# Reading a minibinder's interface with hemerythrin

The target is a hemerythrin from Oxalicibacterium faecigallinarum, possibly a single domain of the full protein. The site is an almost entirely helical surface that mixes hydrophobic and charged side chains.

Target sequence: MSENIYEALRASHELQRTLCRKMLRASPKGDNRKALAKELAEELAAHAAAEERFLYAPILMNDMGLDPSRHALSEHHKIDEAVEKLSSLDPSGEAWLNHAKELSKLVHHHLKEEEKKFFQISGKILSDTQKTRLATQYRKDYQRMHHVLASK

Starting minibinder, 93 residues: MTWDLLSDEEKKIVEKAAKKLGIVLEPFKRKGRFIVRKIEENGKISYIVVILKPASDKDPDTYVIGYYMLIEADAEANPLSIRAKEGNKEIKL

Folding the sequences together gives this model.
């Protein structure tokens, strides 16, 4: 198996970007806004949980990784709060669209910062063997978390 | 991740370790975040547990390390040994 943790995480990052774009383009009429926001929320939560277990945990143990990991966790929290707030708003309203745009901005900022900075730092910490082993562990947990979240 | 997203095994090891260390978990379950990683090597089971808390009431969106734990455990998630830090200070069991 040659997939590394960064390739596995980038697959979710691209899906998150796509879901943000679809959510912002969805008609205020019908159920599409609600369905896409739910799909995005599940993707964000499943990705973050598996990423925290299989990337952030090992990186937090290294002096070089501590501050970047705390920053990333704070961004996960802000995204979680934005998702919760969006779920409390009427999907047909202007307030919903404004908050959905803010959620998309938070997601894009987080993903860009991770891909440009965090992955580089983690690449200095993790061995090649760890990178491939963590990919397998991440993908298994990511799938498990989607099943957990879908049943709620 | 928030407390509700931990598996039953993960919740068990966190609760048992917190009890041995005298940590009151309820504030962290409401406002904190948890990272738990199980490691199985050479027939031994261990866990890394990180409990994070808001930096302050004034800055509730920034998270800092509350506790960091390295736990050796048996197959029933009973802690056999715990090495832990609160912030920068080591806690002895």

The site runs from target A49 to E81, with additions from around M145 and K152. The binder meets it with strands, loops and its first helix. All structures and outcomes here come from computer prediction, with nothing measured. Each round tests a mutation on the parent, the best design so far.

## The outlying strand and the N-terminal loop

Round 1. What does K85Y, in the binder's fourth strand, do?

Prediction: The design ranks far lower. K85 has no stable contact with the target, yet with tyrosine the complex can no longer be placed reliably. The contacts do not explain this.

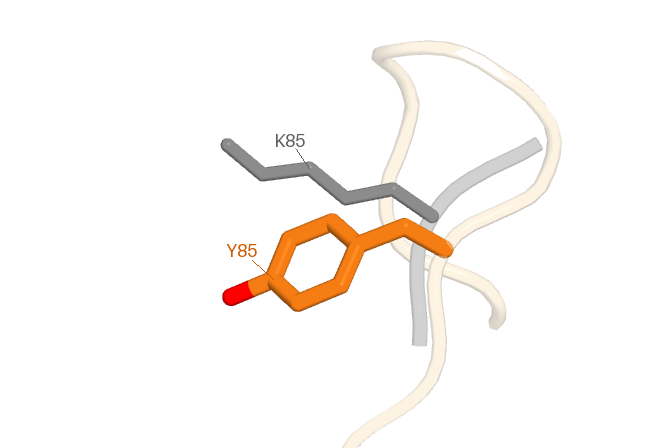
K85Y, with no target residue near enough to draw; close-ups show the old side chain in gray, the new in orange and target residues in blue. Only one of the repeated predictions is pictured each time, with dashes for its possible hydrogen bonds; a bond that most other predictions lack is treated as absent in the text.

Round 2. How does L5M fare in the binder's N-terminal loop?

Prediction: The modelled interaction gets much weaker. L5 rests against target M145 while its backbone hydrogen-bonds to target R53. With methionine, no dependable binding mode emerges. A branched leucine may steady this loop better than a flexible chain.

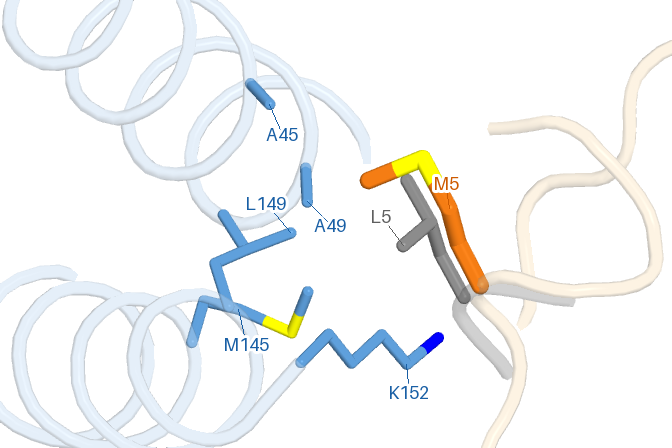
L5M with target A45, A49, M145, L149 and K152.

## The first strand and the neighboring loop

Round 3. What follows from R37K, in the binder's first strand?

Prediction: It is strongly disfavored by the calculation. R37 lies against target A57, whereas the lysine variant has no convincing placement. Both residues are positive, so keeping the charge is not enough.

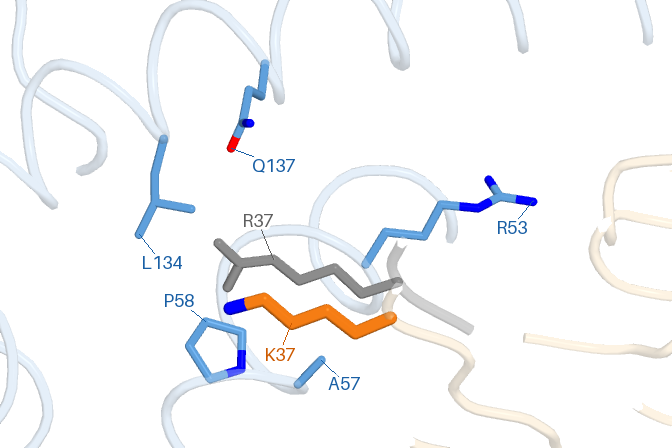
R37K with target R53, A57, P58, L134 and Q137.

Round 4. And L5W, back in the loop?

Prediction: Tryptophan underperforms badly in silico. The model becomes unsure how the proteins meet, so leucine's contacts with target R53 and M145 have no clear replacement. Together with methionine, this suggests that shape matters here beyond hydrophobicity.

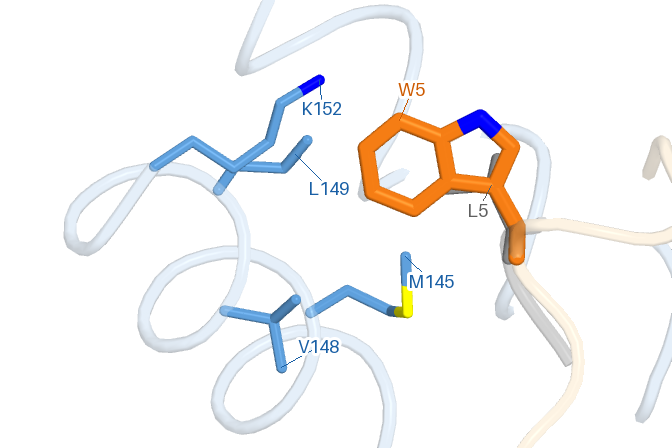
L5W with target M145, V148, L149 and K152.

## The face of the sheet

Round 5. What happens with Y68A, in the binder's third strand?

Prediction: The design ranks higher and becomes the parent. Y68 leans on target M61, while alanine makes no lasting contact. Elsewhere, binder M1 gains a close contact with target E52. Removing the ring may let the binder settle differently.

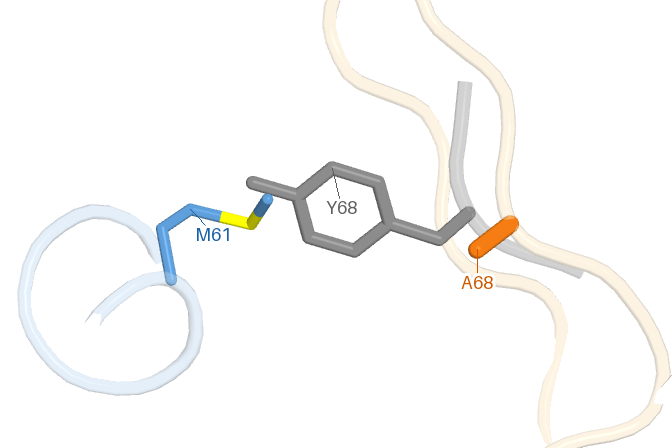
Y68A with target M61.

Round 6. How does R37Q compare with this parent?

Prediction: The modelled interaction gets stronger, and the mutation is carried forward. Arginine lies against target A57 and P58. Glutamine instead hydrogen-bonds to the backbone of target R53 and touches F54, while binder I48 gains contact with target A57. A neutral side chain plausibly suits this largely nonpolar patch beside a target arginine.

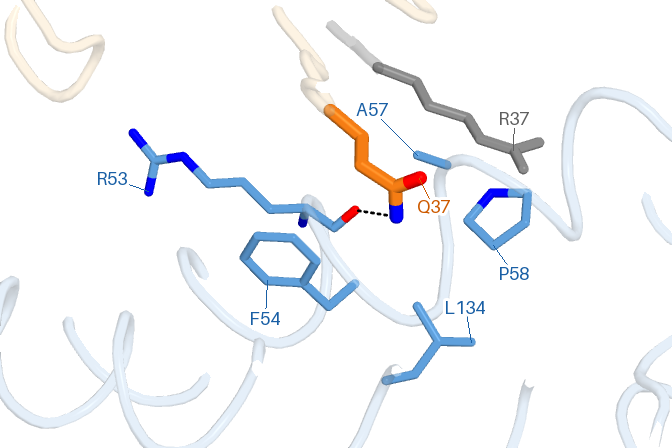
R37Q with target R53, F54, A57, P58 and L134.

## The N-terminus

Round 7. What does the binder make of M1D?

Prediction: It ranks far below the parent. M1 nestles against target A49 and R53, with a backbone hydrogen bond to E52. Aspartate leaves the docking uncertain, perhaps because a short, charged group cannot supply methionine's nonpolar contact.

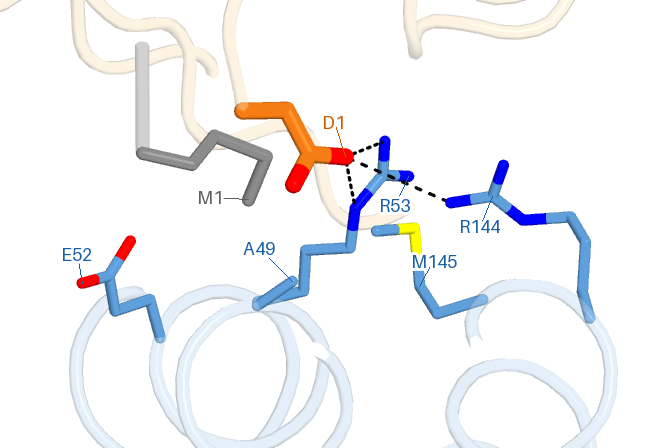
M1D with target A49, E52, R53, R144 and M145.

Round 8. And M1Y, with a ring in the same place?

Prediction: The calculation disfavors this heavily too. No trustworthy arrangement replaces methionine's contacts with target A49, E52 and R53. Taken together, the substitutions suggest a preference for a slender, flexible hydrophobe.

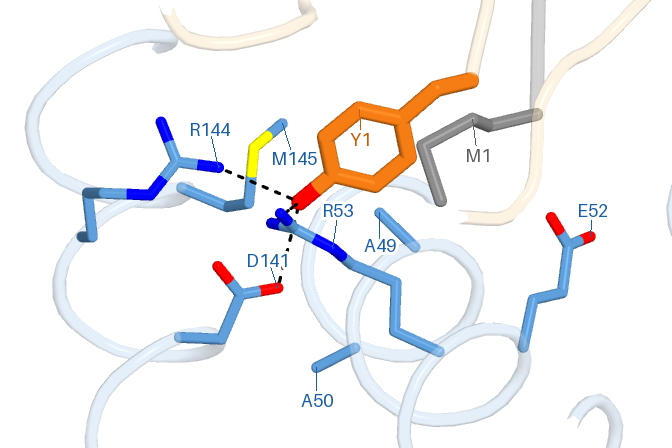
M1Y with target A49, A50, E52, R53, D141, R144 and M145.

## The first strand and the loop before the third

Round 9. Where does Q37K leave the binder?

Prediction: The modelled interaction weakens sharply. Glutamine's hydrogen bond to the target R53 backbone and its contact with F54 give way to an unresolved complex. Lysine's concentrated charge may suit this patch less well than arginine's spread-out charge or a neutral group.

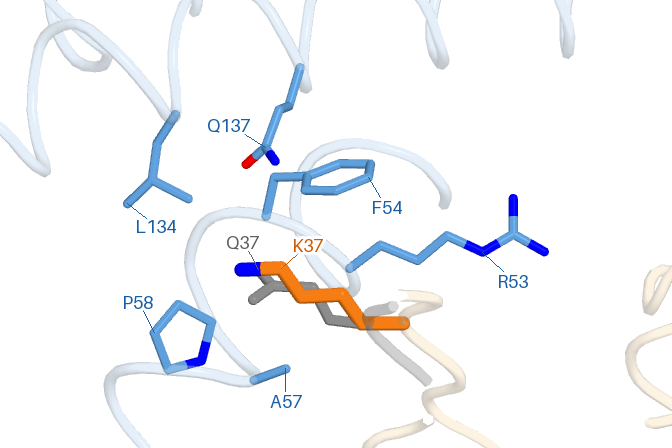
Q37K with target R53, F54, A57, P58, L134 and Q137.

Round 10. What about R33H, earlier in the same strand?

Prediction: It underperforms by a wide margin in silico. In this parent, R33 lies along target H77 and forms a salt bridge with D80. Histidine instead touches and hydrogen-bonds to target E52, and binder I48 loses target A57. Shorter and mostly neutral, histidine probably cannot replace arginine's reach and charge.

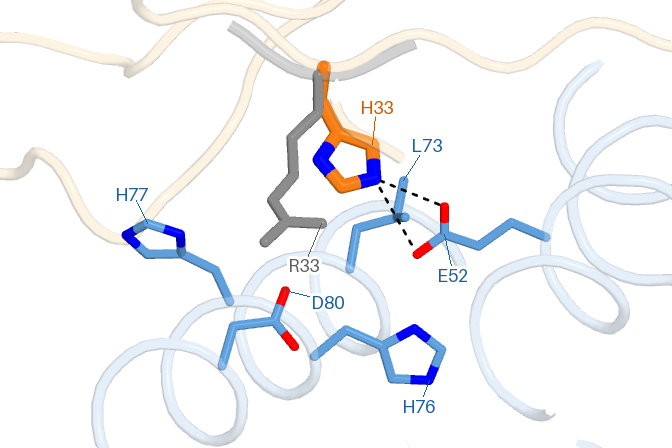
R33H with target E52, L73, H76, H77 and D80.

Round 11. What comes of T62S, in the loop before the binder's third strand?

Prediction: The mutant outperforms the parent in silico and takes its place. Threonine and serine both only graze target S74, but the backbone hydrogen bond of binder Y63 moves from target S74 to R70. Dropping a methyl group may let the loop shift along the target helix.

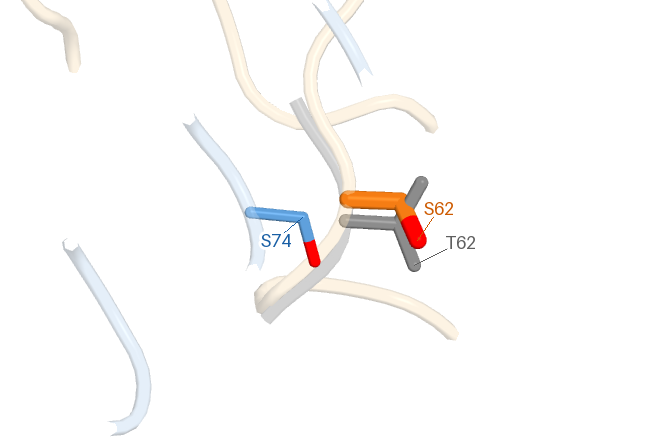
T62S with target S74.

Round 12. How does the first strand respond to Q37M?

Prediction: The ranking is essentially unchanged, and glutamine stays. Methionine gives up the hydrogen bond to target R53 but covers F54, A57 and P58. Added nonpolar contact seems to compensate, so that bond appears dispensable.

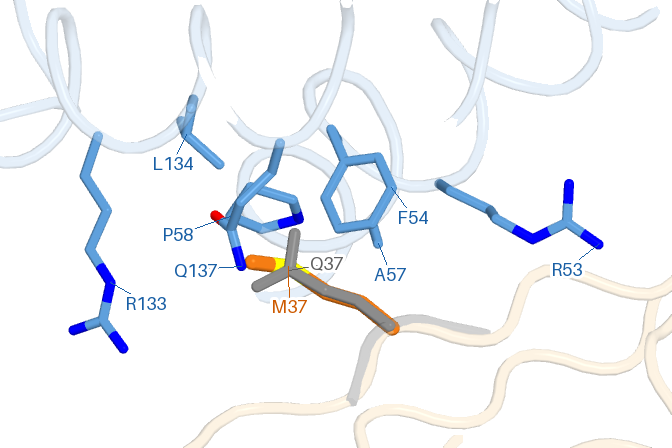
Q37M with target R53, F54, A57, P58, R133, L134 and Q137.

## The N-terminal loop and the periphery

Round 13. What does L5M do in the present parent?

Prediction: It ranks lower, though less drastically than in round 2. Methionine keeps leucine's contacts with target R53 and M145 and adds L149, but binder D4 loses its salt bridge to target K152. The new contact may come at the cost of the loop's positioning.

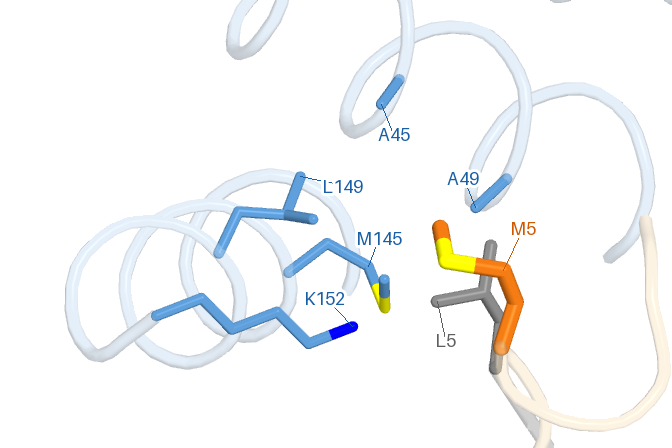
L5M with target A45, A49, M145, L149 and K152.

Round 14. What is the effect of R83K, in the binder's fourth strand?

Prediction: The calculation has no real preference, so the parent stands. Neither residue engages the target consistently. The swap that is so costly at binder position 37 is tolerated here.

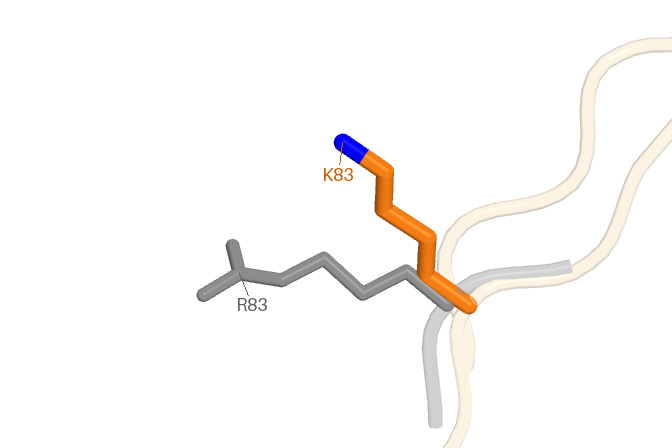
R83K, with no target residue near enough to draw.

Round 15. And E26D, in the binder's second helix?

Prediction: The modelled interaction holds about level, and E26 is kept. The side chain shortens but stays acidic, and neither version has a persistent partner on the target.

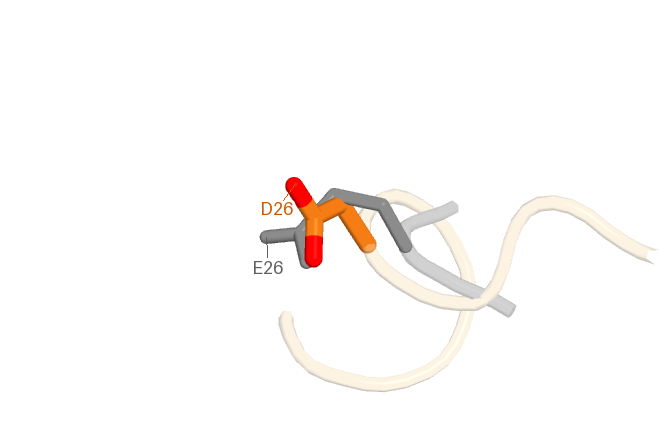
E26D, with no target residue near enough to draw.

## The second strand and an outer loop

Round 16. How does V50L fare in the binder's second strand?

Prediction: Leucine is disfavored by the calculation. Both residues sit against target L60, so the contacts offer no explanation. Valine's smaller size or its preference for strands may matter.

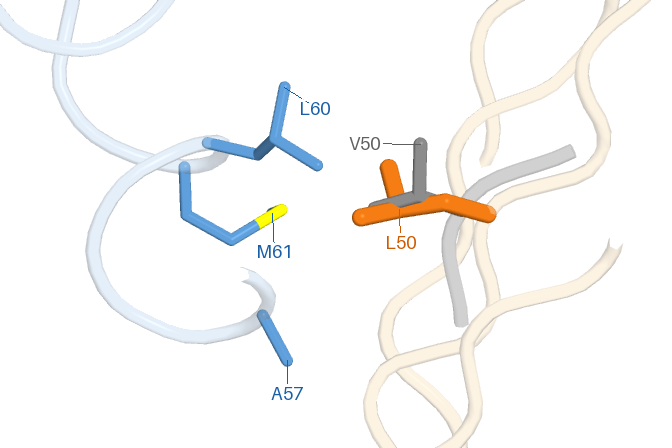
V50L with target A57, L60 and M61.

Round 17. What about N88S, in a loop near the binder's C-terminus?

Prediction: It ranks alongside the parent and is not adopted. Both small polar residues lack a regular target contact, which fits the neutral result.

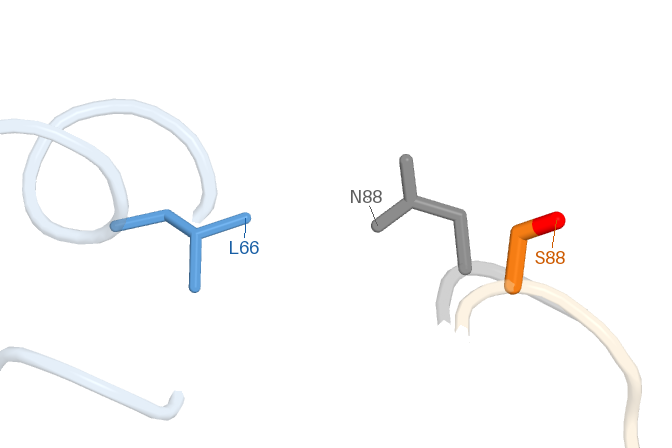
N88S with target L66.

Round 18. What does I51L do in the binder's second strand?

Prediction: It performs much like the parent in silico, so I51 remains. Neither residue holds a contact with the target. Binder Y63 newly touches target L73, without evident benefit.

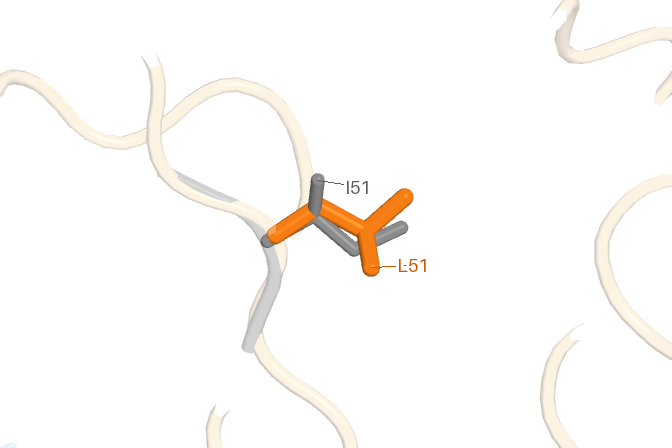
I51L, with no target residue near enough to draw.

## The whole interface

The best design is the parent from round 11, carrying Y68A, R37Q and T62S. It ranks far higher than the start, and its interface is predicted with confidence.

Its sequence: MTWDLLSDEEKKIVEKAAKKLGIVLEPFKRKGRFIVQKIEENGKISYIVVILKPASDKDPDSYVIGYAMLIEADAEANPLSIRAKEGNKEIKL

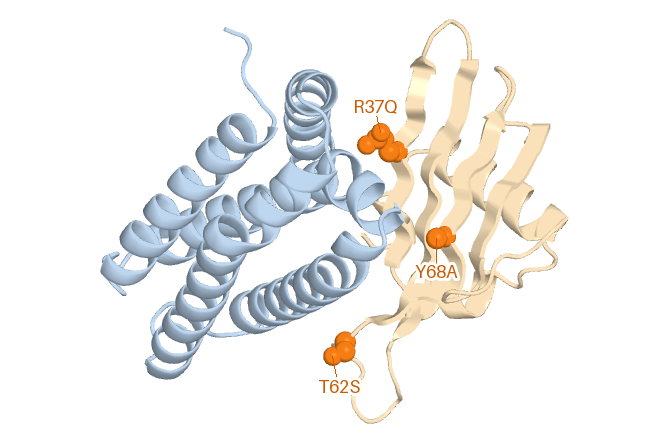
The whole final complex, with the target pale blue, the binder pale orange and side chains that differ from the start as orange spheres.

What does this target want? The predictions favor a hydrophobic sheet face, with binder I35, I48, V50, L52, I65 and L70 covering target A57, L60, M61, L66 and L73. Of these, only position 50 is tested, and valine is preferred to leucine. At the N-terminus, they favor methionine at binder position 1, against target A49 and R53, and leucine at 5, against target M145.

Charged pairs border this face. Binder position 33 favors a long, positive arginine, which meets target E52 and D80 in the best design. Binder D4 pairs with target K152 and binder E10 with target R53, while binder Y63 hydrogen-bonds to target R70 and H77, though none of these three is mutated.

Binder position 37 does best with a neutral glutamine or methionine near target F54, and smaller residues are favored at binder positions 62 (serine) and 68 (alanine). In the binder, the predictions argue against lysine at 37, histidine at 33, aspartate or tyrosine at 1, methionine or tryptophan at 5, and tyrosine at 85, even though K85 has no stable target contact.